Side-chain changes in a minibinder against a cathelicidin-related peptide

The target is cathelicidin-related peptide Oh-Cath-like isoform X1 from Elasmobranchii, or possibly one domain of it: MRSWLTALVCIGAVAVGKGSPVQRTPTSTDALLAAIYKYNAGSGQLNLFKLMATYCIAIKQMPQGKEYEIGFSLKQTVCTKGMEDVMQDCEYMDNGTILICNSVITIRFNVPVPTKITVNCSPQD

The starting binder is a helical miniprotein of 64 residues: VSELESLYTAESAIFGIRFSTTMILSFARKKNRGEELSEEEREMFENHLEALPLVIRVVERAAQ

Backbone model:
Amino acid sequence: MRSWLTALVCIGAVAVGKGSPVQRTPTSTDALLAAIYKYNAGSGQLNLFKLMATYCIAIKQMPQGKEYEIGFSLKQTVCTKGMEDVMQDCEYMDNGTILICNSVITIRFNVPVPTKITVNCSPQD
Amino acid sequence: VSELESLYTAESAIFGIRFSTTMILSFARKKNRGEELSEEEREMFENHLEALPLVIRVVERAAQ
């Protein structure tokens, strides 16, 4: 999906929020890995998809916490479902499927895990 | 309203248990192979180790 919203997310990679009191602030890396985990967990596909590229990261500070919006691509690996804990060691599949993805990750204060993750991916080309 | 908010927190806590467990196992396997974690990986590992018991308590409270 090529949308104007995706381009705006990329432009907004600089944080727009202010310093907020947070006990443990998940990094953009943590947020991205959570989104990828969710995609693989909900996918009907046999093979796991691993991060290929990150295009942009936007951070919105909110009264209740913060929101990451991340544009990224995934590529199909040779590893299958059940191998999530070794996924970082998985090789990309030759000519594997490439997905273009956007995710919104919501983090609330005093909740040590994301409270909402939406992930939308579609094949490249 | 507060019951619905607790249920949503419990649902996110269940996801968090799965995700944090996966991350902990991934880093633990790396350490068990004798590989060094980068500074960012070490911080993530420690954060997930600290977060997991808190997330479990959220699920326990929501189930009462």

The site includes a target helix carrying Thr29, Asp30, Leu33, Ala34, Tyr37 and Lys38, an acidic loop at Glu84 and Asp85, and a largely nonpolar stretch from Val111 to Ile117. Binder helix 2 lays Phe15 and Phe19 against the target helix and reaches the acidic loop with Arg29. Binder helix 3 meets target Thr29, Asp30, Leu33, Pro112 and Val113.

Nothing here is measured: all structures and effects on binding come from a model. Each mutant is built on, and compared with, the best design so far, called the reference. Residues belong to the binder unless marked as the target's.

1. The first mutant combines Phe19→Ile, Arg29→Tyr, Met44→Val and Leu54→Val. Phe19 and Met44 lie against the target helix, Arg29 forms a salt bridge with target Asp85, and Leu54 grazes target Pro112. The predicted verdict is greatly reduced binding. The model finds no reliable placement for the binder. Smaller nonpolar side chains and the lost charge may both contribute.

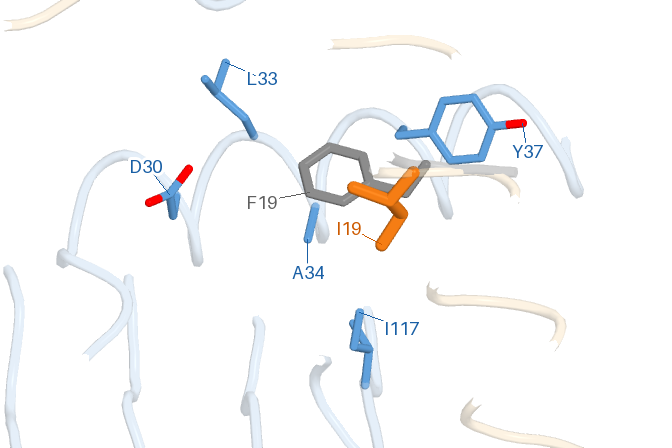
Phe19→Ile laid onto the earlier pose, with the old side chain gray, the new one orange, and target residues including Leu33, Ala34 and Tyr37 blue. The close-ups each come from a single predicted structure, whose polar contacts are dashed; the text follows the consensus of the predictions, so the two can differ.

2. Helix 2 receives Ser12→Ala, Ala13→Lys, Phe15→Tyr and Phe19→Trp. Ser12 touches target Thr115, Ala13 has no steady partner, and both rings meet target Ala34 and Tyr37. Modelled binding is far worse than that of the reference. No dependable pose emerges, perhaps because the larger, more polar rings fit poorly.

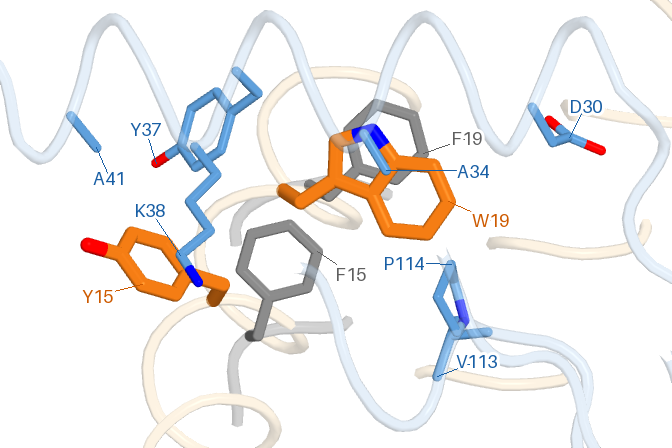
Phe19→Trp and Phe15→Tyr near target Ala34, Tyr37, Lys38 and Pro114.

3. Next come Phe15→Asn, Leu25→Phe, Arg29→Gly and Val55→Glu. Phe15 sits among target Ala34, Tyr37, Lys38 and Ile117; Leu25 and Arg29 meet target Asp85; Val55 covers target Pro112 and Val113. This mutant is predicted to perform far worse than the reference. Its placement is uncertain, but putting polar groups at nonpolar contacts and removing a salt bridge are plausible costs.

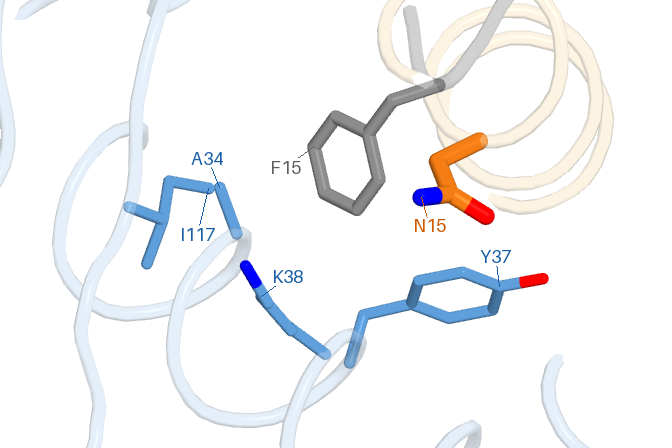
Phe15→Asn with target Ala34, Tyr37, Lys38 and Ile117.

4. Phe15→Val alters the same ring, alongside Arg33→His and Glu40→Asp. Arg33 pairs with target Asp89, and Glu40 hydrogen-bonds to target Thr29. Predicted engagement of the target wanes sharply. Again the model cannot settle on a pose. All three side chains are shorter and may fail to reach their partners.

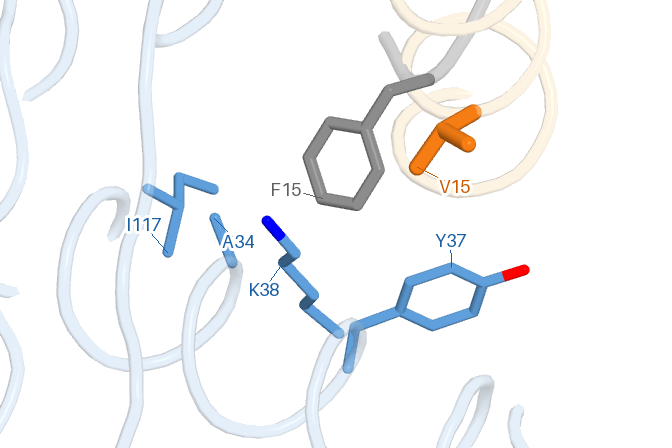
Phe15→Val with target Ala34, Tyr37, Lys38 and Ile117.

5. Gly16→Asn changes a helix 2 residue that only brushes target Val113. Following this change, the complex shows improved binding in the model, and the mutant becomes the reference. Asn16 rests on target Val113 and hydrogen-bonds to the backbone of target Pro114. Its amide probably bridges a gap that glycine, lacking a side chain, leaves open.

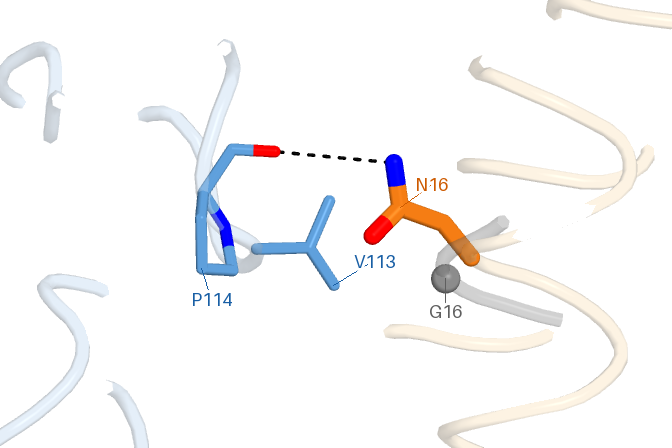
Gly16→Asn beside target Val113 and Pro114.

6. Ser12→Glu comes with Glu43→Gln. Ser12 now only grazes target Thr115, and Glu43 on helix 3 has no steady contact. Taken as a pair, the changes appear to favor predicted binding, and both are kept. Glu12 still grazes target Thr115, while Gln43 lightly touches target Arg24. Phe19, Asn47 and Ala51 gain packing along target Pro112 to Pro114, so the benefit may be indirect.

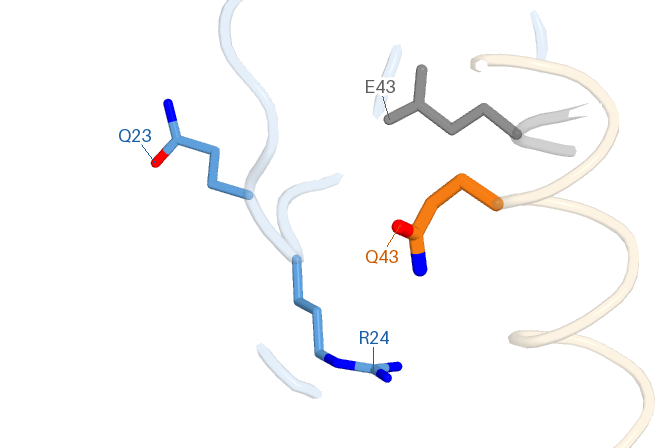
Glu43→Gln near target Gln23 and Arg24.

7. Phe19→His replaces a ring that contacts target Leu33, Ala34, Tyr37 and Pro114. The computed verdict is reduced binding. His19 keeps only target Ala34 and Tyr37, and Asn16 loses its hydrogen bond. The smaller, more polar ring probably covers this nonpolar patch less well.

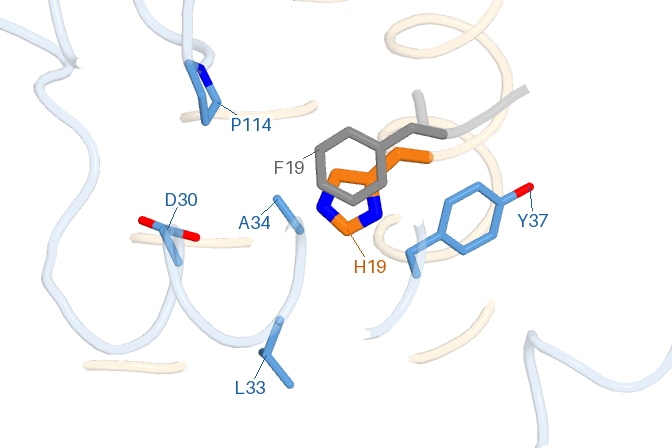
Phe19→His with target Leu33, Ala34, Tyr37 and Pro114.

8. Asn32→Arg alters a helix 2 position with no steady target partner. Predicted binding is on par with that of the reference, which stays. Arg32 finds no partner either, a likely reason for the neutral result, although Phe19 and Asn47 lose some packing.

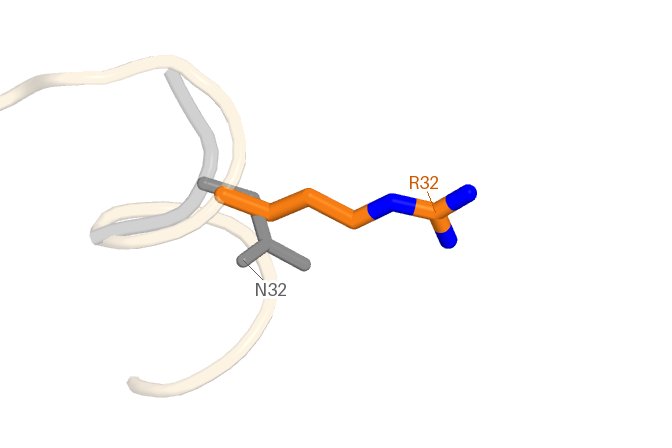
Asn32→Arg, with no target residue near enough to draw.

9. Lys30→Thr also alters a helix 2 residue without a lasting contact. Against the target, this mutant is predicted to perform worse than the reference. Thr30 gains no partner, and the packing lost elsewhere matches that in mutant 8, so the contacts do not explain the decline.

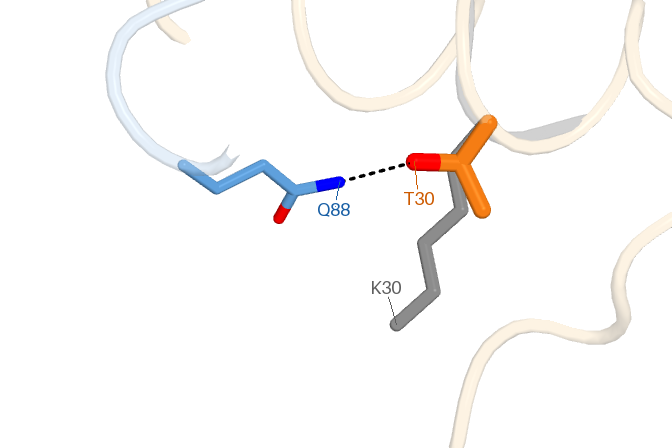
Lys30→Thr near target Gln88.

10. This mutant carries Leu7→Val, Phe15→Ile, Arg18→Met and Arg29→Ile. Leu7 on helix 1 touches target Arg108, Phe15 and Arg18 share target Tyr37, and Arg29 pairs with target Asp85. Modelled engagement falls steeply. The binder shifts, Ile15 holds target Tyr37 but not Lys38 or Ile117, and Ile29 touches target Asp85 without a salt bridge. Either loss could matter.

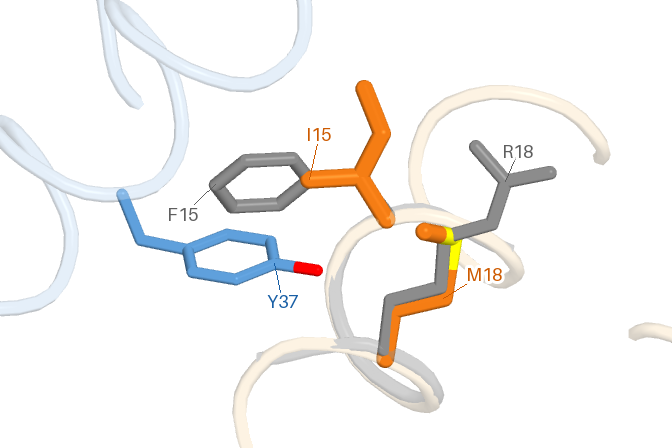
Phe15→Ile and Arg18→Met beside target Tyr37, with the old binder laid onto the new pose.

11. The changes are Leu7→Gln, Phe15→Trp, Met23→Leu and Lys30→Arg. Leu7 meets target Arg108; Phe15 meets target Tyr37, Lys38 and Ile117; Met23 meets target Leu33; Lys30 is free. Following these changes, the complex shows impaired binding in the model. Trp15 trades target Ile117 for Ala34 and Pro114, while Gln7 and Leu23 scarcely reach their partners. Looser packing is a possible cause.

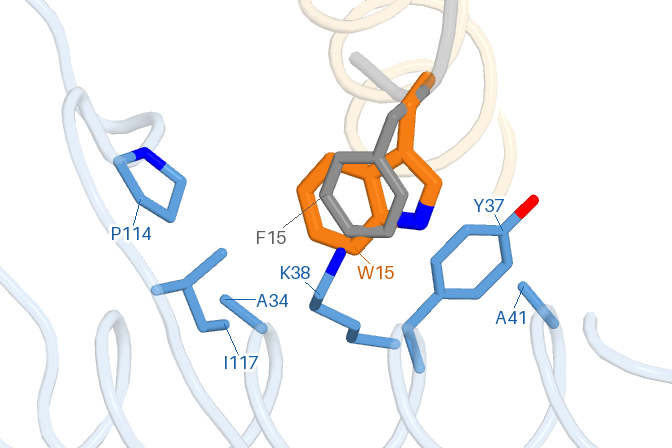
Phe15→Trp among target Ala34, Tyr37, Lys38, Pro114 and Ile117.

12. Phe19→Tyr is paired with His48→Lys. Phe19 covers the patch around target Leu33, and His48 grazes target Val113. Taken together, the changes appear to disfavor predicted binding. Yet Tyr19 hydrogen-bonds to target Asp30 and Ala34, and Lys48 forms a salt bridge with target Asp30. These bonds may not repay the cost of stripping water from polar groups, and Asn47 and Ala51 lose packing.

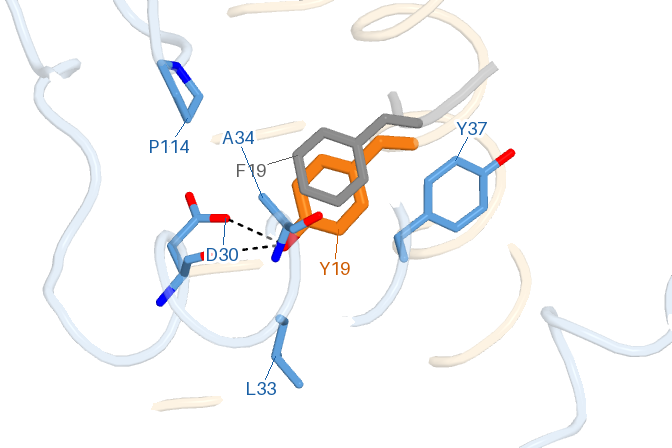
Phe19→Tyr with target Asp30, Leu33, Ala34 and Tyr37.

13. Gln43→Glu restores the starting residue where glutamine lightly touches target Arg24. The predicted verdict is reduced binding. Glu43 makes no steady contact despite the nearby opposite charge, and Phe19 and Ala51 lose packing gained in mutant 6. This isolates a benefit of Gln43, though its slight contact leaves the reason unclear.

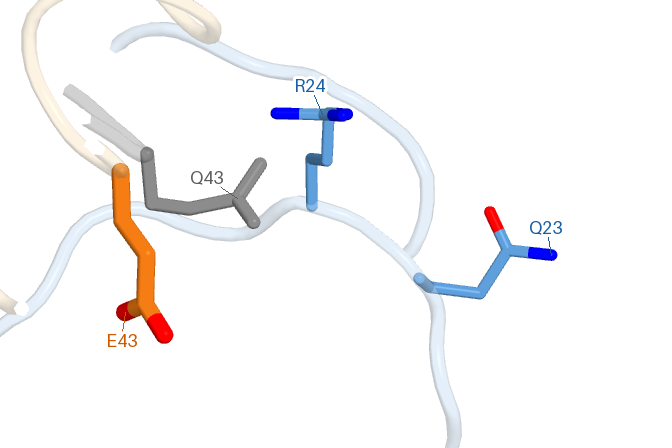
Gln43→Glu near target Gln23 and Arg24.

14. Tyr8→Phe, Phe19→His, Ser26→Ala and Glu50→Ala come together. Tyr8, in a loop, lies on target Val111, Val113 and Thr115 and bonds to the target backbone. Phe19 covers its usual patch, Ser26 touches target Asp85, and Glu50 pairs with target Arg24. Computed binding is better than that of the reference, and all four are kept. Phe8 retains the packing without the bond, Ala26 still meets target Asp85, and Ala50 settles against target Arg24 and Pro112. His19 sheds contacts as it does alone, so the other changes probably compensate, perhaps by burying fewer polar groups.

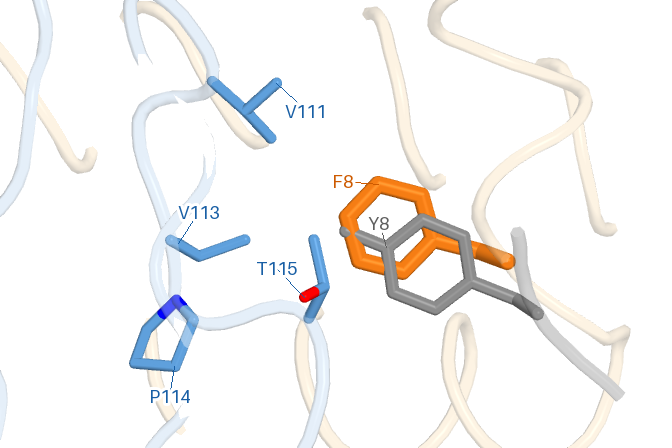
Tyr8→Phe beside target Val111, Val113 and Thr115.

15. Thr22→Tyr and Ala26→Tyr face the acidic loop. Thr22 touches target Tyr37, Glu84 and Asp85, and Ala26 touches target Asp85. The mutant is expected to perform worse than the reference. Tyr22 adds a hydrogen bond to the backbone of target Glu84, and Tyr26 reaches target Gln88, but Leu25 and Arg29 lose packing on the loop. The bulky rings may crowd it.

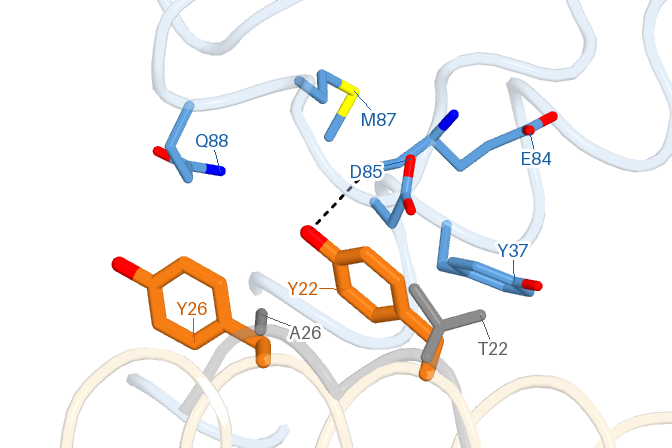
Thr22→Tyr and Ala26→Tyr with target Tyr37, Glu84, Asp85 and Gln88.

16. Leu4→Ser accompanies Glu41→Leu. Leu4 on helix 1 brushes target Asn110 and Val111, while Glu41 on helix 3 has no steady partner. Predicted engagement wanes. Neither new residue holds a contact, and the binder shifts, gaining backbone hydrogen bonds through Asn47 but losing packing at Asn16, Ala50 and Ala51. Neither change can be singled out.

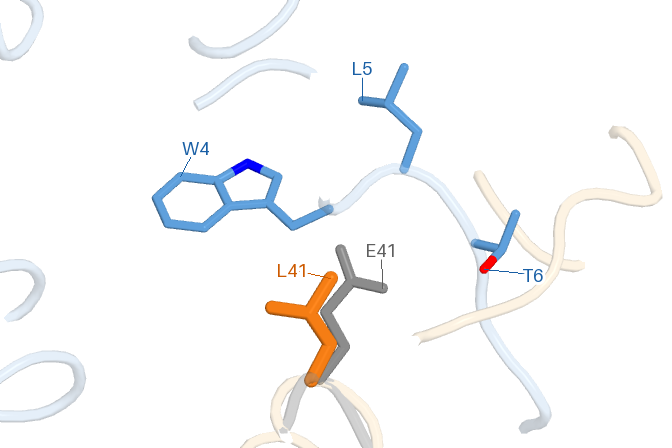
Glu41→Leu with target Trp4, Leu5 and Thr6, the old binder laid onto the new pose.

17. This mutant combines Leu4→Gln, Leu7→Ala and Leu25→Lys. Leu4 brushes target Asn110 and Val111, Leu7 rests on target Arg108 and Val111, and Leu25 touches target Asp85. Following these changes, the complex shows improved predicted binding, and all three are kept. Gln4 hydrogen-bonds to the backbone of target Asn110, and Ala7 retains target Arg108. Lys25 lies against target Asp85, where its charge may help even without a salt bridge. Asn16 regains its backbone bond and Gln43 bonds to target Arg24, so the gain may be spread across the interface.

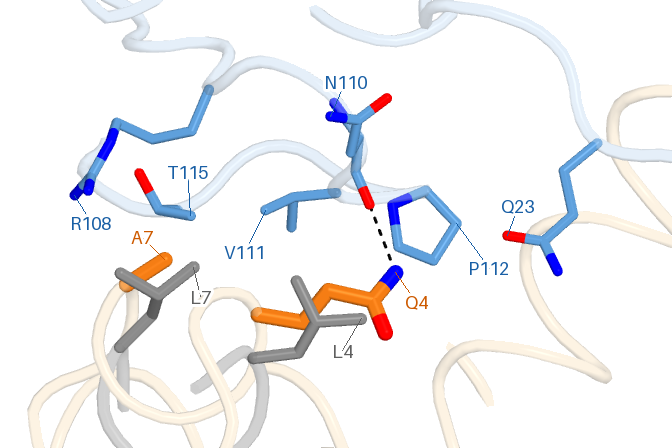
Leu7→Ala and Leu4→Gln near target Arg108, Asn110 and Val111.

Mutant 17 is the best design overall, with a confidently modelled interface and far better predicted binding than the start: VSEQESAFTAEEAIFNIRHSTTMIKAFARKKNRGEELSEEERQMFENHLAALPLVIRVVERAAQ

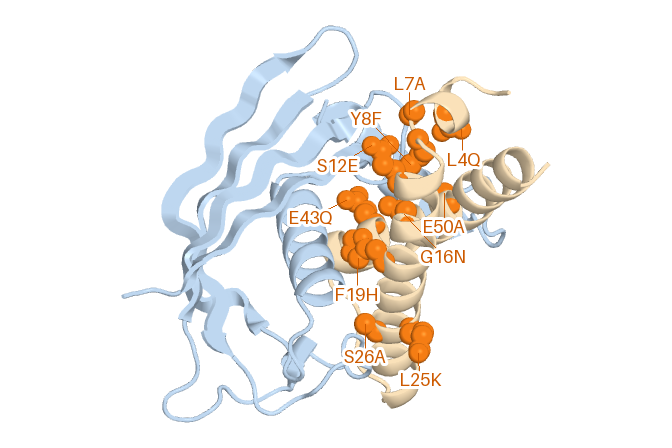
The final complex, with the target pale blue, the binder pale orange, and side chains that differ from the start as orange spheres.

The predictions favor a binder with Phe15 against target Tyr37, Lys38 and Ile117, and Arg29 paired with target Asp85. Every mutant replacing either fares worse, though always with other changes present. Single changes support neutral amides at two positions: Asn16 by the backbone of target Pro114, and Gln43 by target Arg24.

Evidence from combined changes favors Phe8 and Ala50 on the target's nonpolar stretch, Gln4 and Ala7 beside it, and small residues at 22 and 26 with Lys25 along the acidic loop. At position 19, phenylalanine beats histidine in isolation, although the best design accommodates histidine. The predictions discourage larger rings at 15 and 19, paired bulky residues at 22 and 26, threonine at 30, and new polar bonds bought at the expense of existing packing.